Scientist: The target is a NADAR domain-containing protein from the Terrabacteria group: MTIYFYQVDQPYGVFSNFSPHPITLDGYRWPTVEHYYQAQKFVGTRDAALVAKIRELPHPMLAAQTGRNPRYQRRPDWEQVKCNVMLKAVQCKFFSHPELAQMLLQTGTAALVENSPIDTYWGCGPNGTGCNHLGQILMQVRQELASCPAHPLLNH

The starting nanobody, numbered sequentially, is: EVQLVESGGGLVQAGGSLRLSCAASGFTIRGYLVTWYRQAPGKEREWVAAIDYSDDTFYADSVKGRFTISRDNSKNTVYLQMNSLKPEDTAVYYCNVDLENSHSGDGPYWGQGTQVTVSS

Colleague: Every structure here, and every gain, loss or neutral effect, is a computational estimate rather than a measurement.

Scientist: The first variant changes binder Tyr53 to Met and Leu99 to Ile. Tyr53, in CDR2, grazes target Val8 and Asp9; Leu99, in CDR3, has no stable contact. What happens to complex formation?

Colleague: It is predicted to be about the same, so the starting design remains the baseline. Met53 brushes target Gln7 and Ile99 meets target Ile118, while binder Asp52 loses its packing against target His59. These small changes may offset each other.

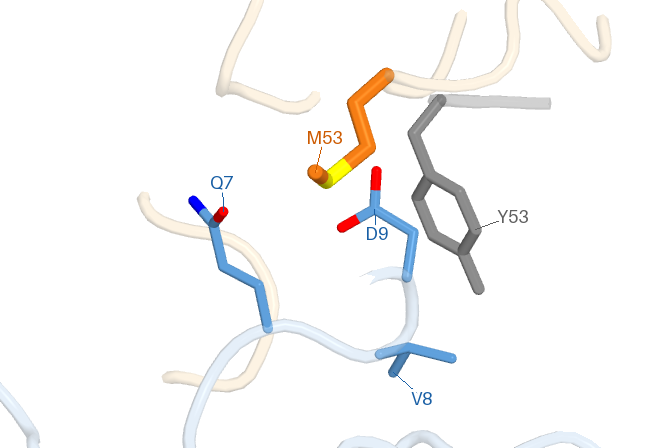
Tyr53 to Met near target Gln7, Val8 and Asp9, with the old side chain gray, the new orange and target residues blue. Dashes in these pictures mark polar contacts in a single prediction; the text follows the consensus of the predictions, so the two can differ.

Scientist: Next come Leu33 to Phe in CDR1 and Ser102 to Thr in CDR3. Leu33 rests against target His59 and Met61; Ser102 makes a backbone hydrogen bond with target Arg68. Which way does binding move?

Colleague: Sharply upward in the prediction, and both mutations enter the baseline. Phe33 keeps both contacts and adds target Leu62, while Thr102 now lies against target Tyr6. The larger ring plausibly covers the hydrophobic patch better, though either mutation could contribute.

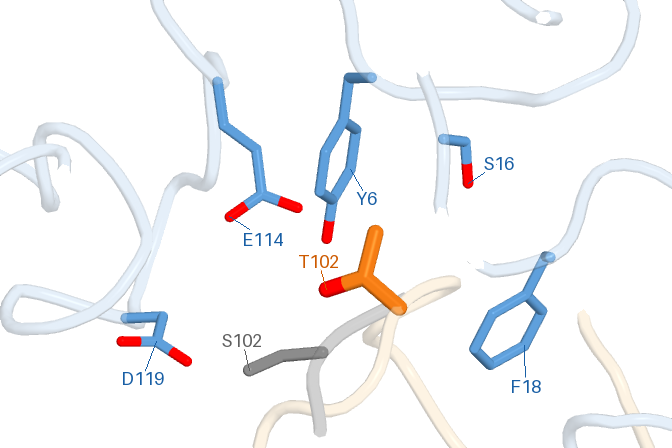
Ser102 to Thr, with target Tyr6, Ser16, Phe18, Glu114 and Asp119.

Scientist: In CDR3, Ser104 hydrogen-bonds to target Arg68 and Asp119, and Asp106 skims target Arg68 and Ile118. Could Ser104 to Phe with Asp106 to Ser weaken the interaction?

Colleague: Unlikely; it is expected to stay similar, and the baseline stands. Phe104 finds no lasting partner and Ser106 only brushes Ile118, so the bonds made by Ser104 seem dispensable.

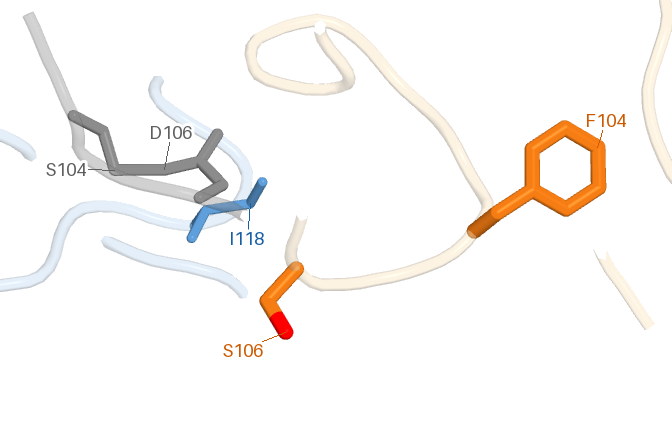
Ser104 to Phe and Asp106 to Ser near target Ile118, with the old binder overlaid on the new pose.

Scientist: Phe33 covers target His59, Met61 and Leu62, while Tyr53 grazes target Asp9 and His59. Does Phe33 to Ile with Tyr53 to Phe improve binding?

Colleague: No, predicted binding is far worse, so neither is kept. Ile33 contacts target Phe18, His59 and Met61 but misses Leu62, and binder Trp47 loses target Leu57. Phe53 settles against target Gln7, Val8 and Asp9. Losing the ring at 33 may outweigh that added packing.

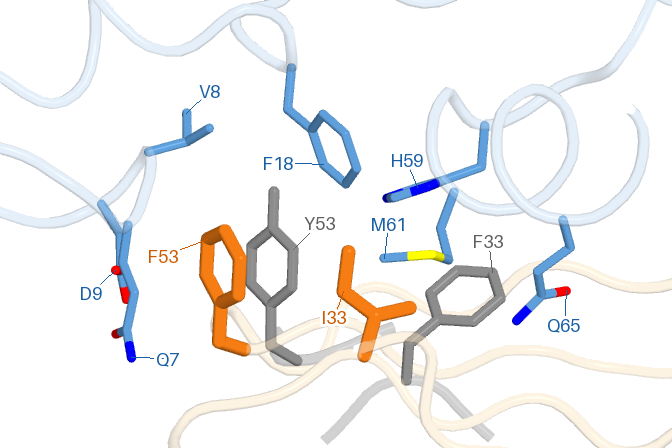
Phe33 to Ile and Tyr53 to Phe, with target residues including Gln7, Asp9, Phe18, His59 and Met61.

Scientist: Take Phe33 to Lys, on that same patch, with Phe58 to Gln in CDR2, where Phe58 lies against target Pro58 and His59. Is affinity gained or lost?

Colleague: Much of the computed affinity is lost, and the baseline holds. The variant cannot be placed reliably on the target, so contacts offer no explanation. Replacing two aromatic rings with polar side chains probably removes important packing.

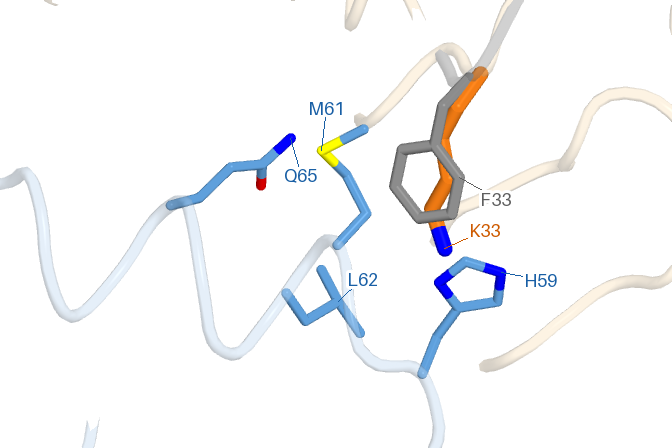
Phe33 to Lys, overlaid on the earlier design's pose, with target His59, Met61, Leu62 and Gln65.

Scientist: Ser54 in CDR2 just reaches target Asp9, and Pro108 in CDR3 grazes target Arg68. Is Ser54 to Asn with Pro108 to Tyr likely to hurt the interaction?

Colleague: No, it is predicted to help, and both join the baseline. Asn54 remains marginal, whereas Tyr108 lies against Arg68. Aromatic rings pair well with arginine's flat, charged group, making that the likelier contributor.

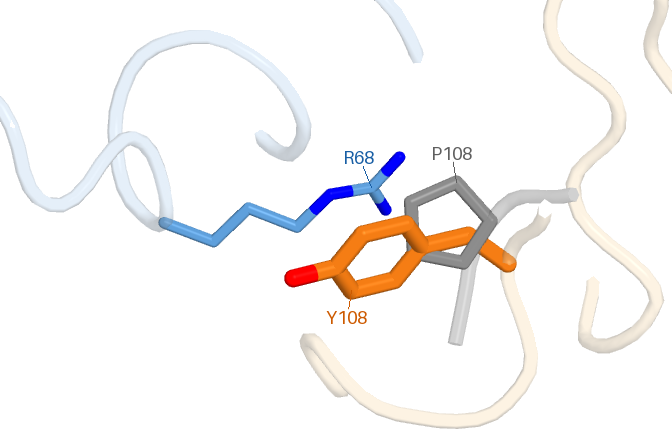
Pro108 to Tyr beside target Arg68.

Scientist: In CDR3, Asp98 touches target Met61, hydrogen-bonds to Gln65 and forms a salt bridge with Arg68, which binder Gly105 skims. How would Asp98 to Val with Gly105 to Arg affect complex formation?

Colleague: It is predicted to be disfavoured, so both are dropped. Val98 retains only Met61, and Arg105 hardly engages Arg68. Binder Thr35 also loses its bond to Gln65, and binder Tyr108 its packing with Arg68. Removing an acid while adding positive charge near that arginine probably suits it poorly.

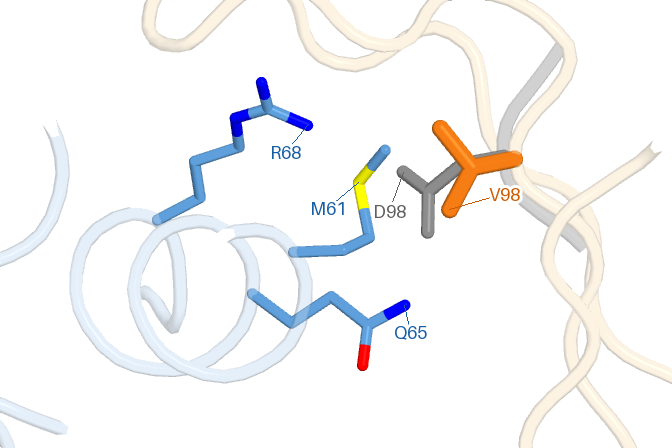
Asp98 to Val, with target Met61, Gln65 and Arg68.

Scientist: Ala50 in CDR2 brushes target Leu62, and Ser104 sits against target Asp119. In which direction does binding go with Ala50 to Pro and Ser104 to Leu?

Colleague: Steeply downward, as modelled; the baseline stays. Pro50 meets target Met61, and Leu104 has no steady partner. Binder Thr35 and Asp98 lose their bonds to target Gln65, and binder Glu44 leaves target Arg71. Since Phe was tolerated at 104, I suspect proline distorts the binder's backbone.

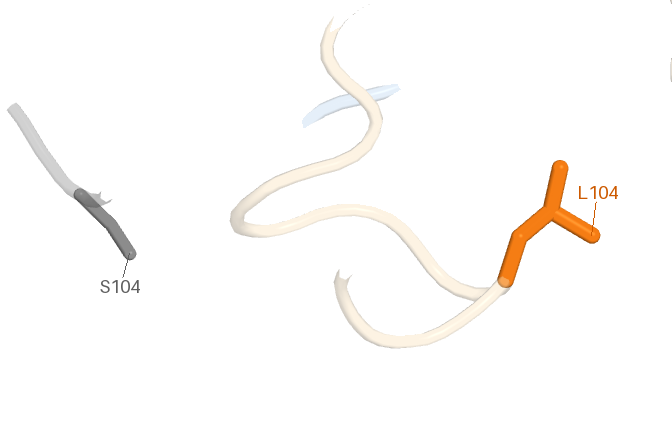
Ser104 to Leu, with the old binder overlaid on the new pose and no target residue near enough to draw.

Scientist: Asn96 in CDR3 hydrogen-bonds to target Gln65, and Asp98 engages target Met61, Gln65 and Arg68. Could Asn96 to Lys with Asp98 to Ala weaken the interaction?

Colleague: Yes, weaker binding is predicted, and neither carries forward. Lys96 touches Gln65 without bonding, and Ala98 keeps only Met61. Binder Thr35 loses Gln65, while binder Glu100 loses packing with target Tyr6 and a bond to target Ser116. The broken polar network is a plausible cause.

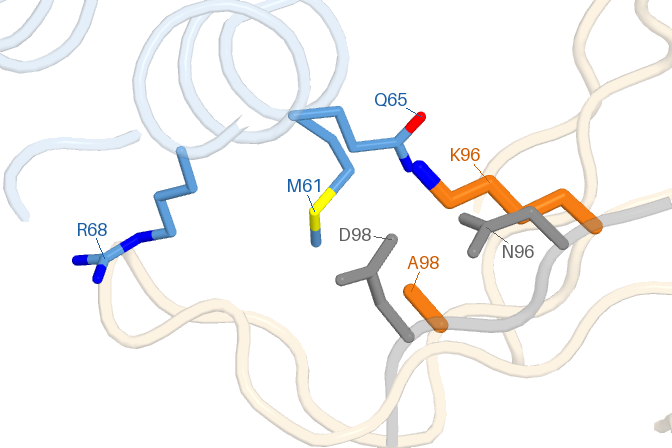
Asp98 to Ala and Asn96 to Lys, with target Met61, Gln65 and Arg68.

Scientist: Asp98 has those same three partners, and Asp106 grazes target Ile118. Does Asp98 to Glu with Asp106 to Glu improve binding?

Colleague: No, the prediction is roughly neutral, leaving the baseline unchanged. Glu98 preserves all three contacts, including the salt bridge, and Glu106 leans on Ile118 without evident benefit. Either acid seems to serve at 98.

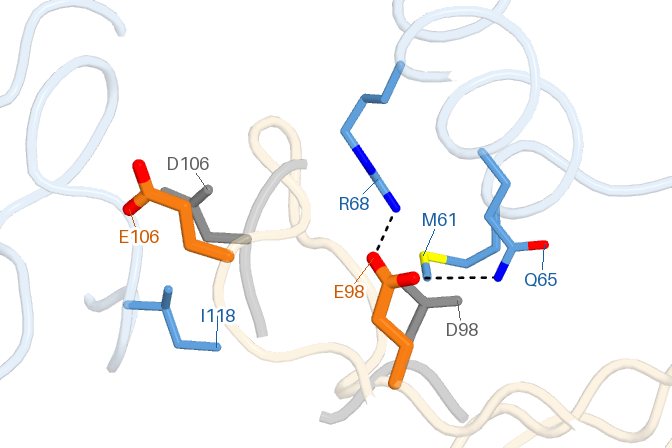
Asp98 to Glu and Asp106 to Glu, with target Met61, Gln65, Arg68 and Ile118.

Scientist: In CDR3, Glu100 contacts target Tyr6 and Ile118 and hydrogen-bonds to Ser116. Binder Asn101 bonds to target Gln7 and has a backbone bond with Tyr6. Does Glu100 to Asp with Asn101 to Gln gain or lose affinity?

Colleague: It gains predicted affinity and becomes the baseline. Asp100 bonds to both Tyr6 and Ser116 and keeps Ile118, despite the like charge of target Asp119 nearby. Gln101 retains the backbone bond and nestles against Tyr6 and Gln7. Binder Thr102 adds target Phe18 and a bond to target Glu114, although binder Glu44 and His103 lose contacts with target Arg71 and Asn17, respectively. The loop may fit better overall, but neither mutation can be credited alone.

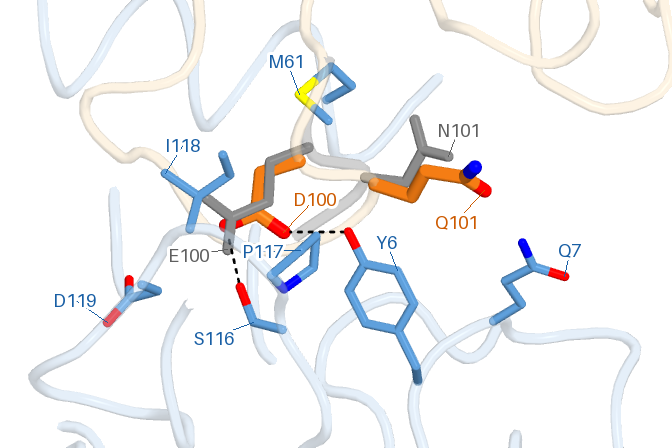
Glu100 to Asp and Asn101 to Gln, with target residues including Tyr6, Gln7, Ser116, Ile118 and Asp119.

Scientist: Gln101 sits on target Tyr6 and Gln7. His103, also in CDR3, bonds to target Glu114 and rests against target Asp119 and Trp122. Would Gln101 to Glu with His103 to Arg hurt?

Colleague: Yes, modelled binding suffers greatly, so both are discarded. Glu101 keeps its contacts and adds a bond to Gln7, while Arg103 forms salt bridges with target Glu34 and Glu114. However, binder Tyr37 loses packing with target Gln65, and binder Asn96 and Asp98 lose hydrogen bonds to target Arg68 and Gln65, respectively. Accommodating the longer arginine may disturb that network.

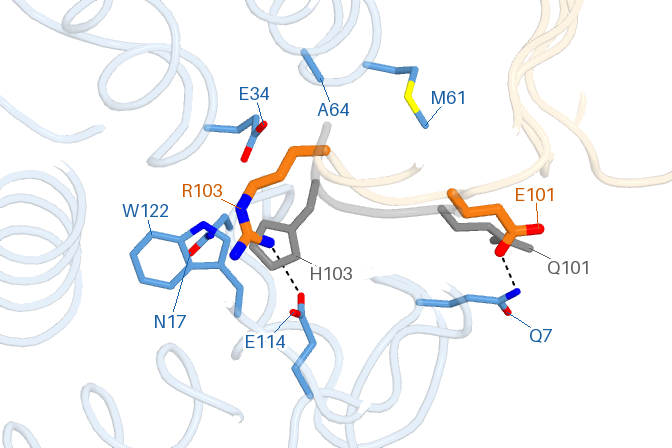
His103 to Arg and Gln101 to Glu, with target residues including Gln7, Glu34, Glu114 and Trp122.

Scientist: Phe58 lies on target Pro58 and His59, and Asp98 holds target Met61, Gln65 and Arg68. What do Phe58 to Tyr and Asp98 to Ser do to complex formation?

Colleague: They are predicted to disfavour it, and the baseline stands. Tyr58 packs as before; Ser98 keeps Met61 and the Gln65 bond. The salt bridge disappears, along with binder Asn96's bond to Arg68, which points to the missing charge.

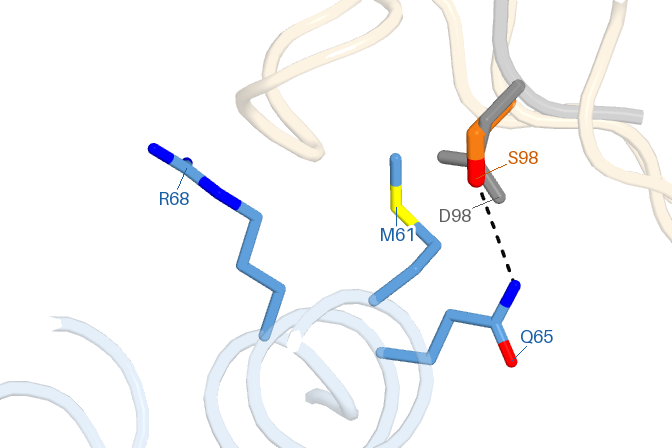
Asp98 to Ser, with target Met61, Gln65 and Arg68.

Scientist: Consider Asp98 to Asn with Gly105 to Arg. Asp98 pairs with target Arg68, which Gly105 only grazes. Which way does binding shift?

Colleague: Downward in the prediction, so neither stays. Asn98 keeps target Met61 and Gln65 but lacks the salt bridge, binder Asn96 again loses Arg68, and Arg105 remains peripheral. Asparagine nearly matches aspartate in shape, suggesting that charge matters, though Arg105 may share the blame.

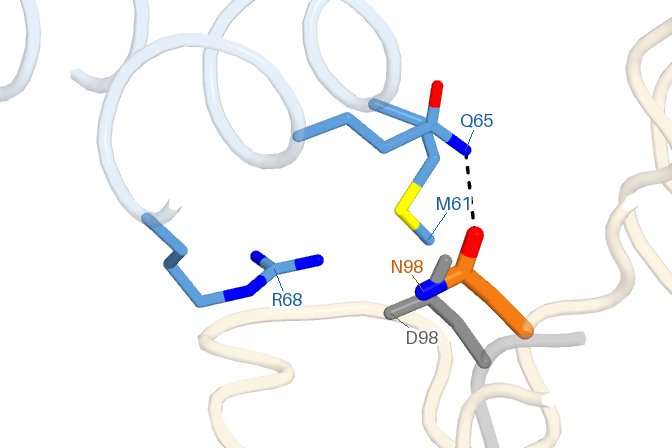
Asp98 to Asn, with target Met61, Gln65 and Arg68.

Scientist: Asp52 in CDR2 skims target His59, while Thr102 contacts target Tyr6 and Phe18 and bonds to Glu114. Could Asp52 to Thr with Thr102 to Gly weaken the interaction?

Colleague: Unlikely; computed binding is similar, and the baseline is retained. Thr52 and Gly102 make only glancing contacts, but binder Gln101 picks up target Phe18 and Met61. Binder His103 trades packing with Glu114 for a bond to target Asn17. These neighbours may compensate.

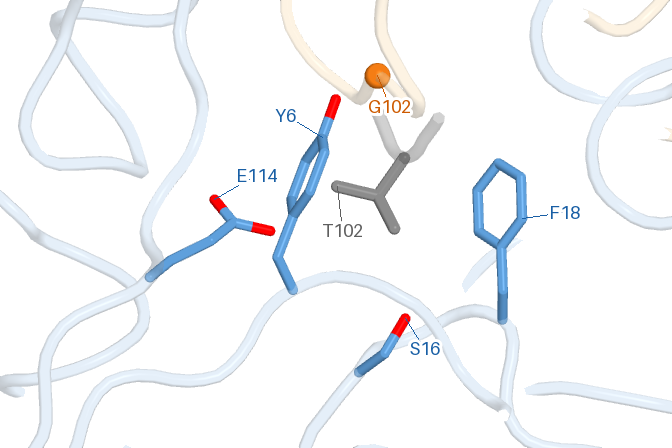
Thr102 to Gly, with target Tyr6, Ser16, Phe18 and Glu114.

Scientist: Phe33 spans target His59, Met61 and Leu62, and Asn54 brushes target Asp9. Does Phe33 to Leu with Asn54 to Lys improve binding?

Colleague: No, it is predicted to be much worse, and neither is adopted. Leu33 misses Leu62, and Lys54 has no stable contact. Binder Tyr37, Asn96 and Asp98 each lose a contact with target Gln65 or Arg68. The ring at 33 may both cover its patch and steady the adjacent bonds.

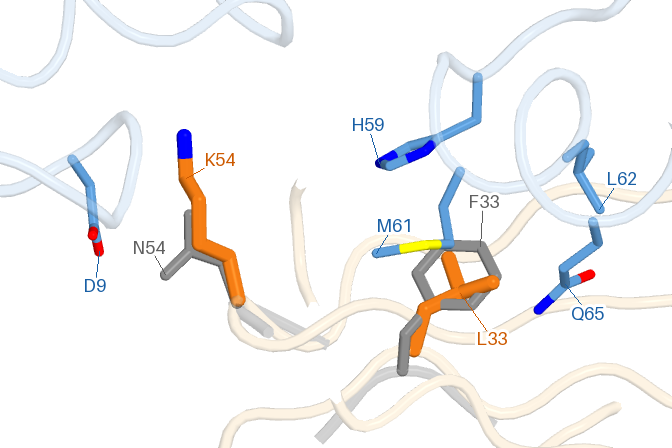
Phe33 to Leu and Asn54 to Lys, with target Asp9, His59, Met61, Leu62 and Gln65.

Scientist: Which design is best overall?

Colleague: The one carrying Leu33 to Phe, Ser54 to Asn, Glu100 to Asp, Asn101 to Gln, Ser102 to Thr and Pro108 to Tyr. Its interface is modelled confidently, and it is predicted to bind far better than the start: EVQLVESGGGLVQAGGSLRLSCAASGFTIRGYFVTWYRQAPGKEREWVAAIDYNDDTFYADSVKGRFTISRDNSKNTVYLQMNSLKPEDTAVYYCNVDLDQTHSGDGYYWGQGTQVTVSS

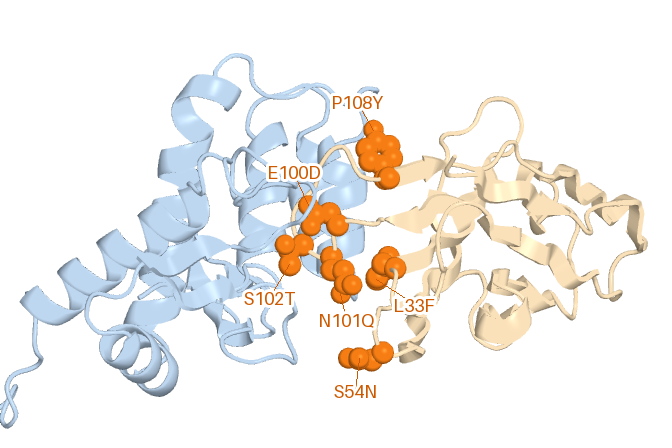
The final complex, with the target pale blue, the binder pale orange and side chains that differ from the start as orange spheres.

Scientist: What does this target want from a binder?

Colleague: The mutations come in pairs, so individual roles are inferred. The predictions favour Phe at binder position 33, covering target His59, Met61 and Leu62, with binder Trp47 and Phe58 packing alongside. They favour an acid at 98, Asp or Glu, facing target Gln65 and Arg68, supported by hydrogen bonds from binder Thr35, Tyr37 and Asn96 and by the ring of Tyr108. Binder Asp100 and Gln101 together suit the surface around target Tyr6, with binder His103 against target Trp122.

Binder positions 102 and 106 look tolerant. The predictions argue against aliphatic or charged replacements at 33, an uncharged residue at 98, and probably Pro at 50 or Arg at 103 with Glu at 101. New contacts, even salt bridges, appear not to pay when they cost the network around target Gln65 and Arg68.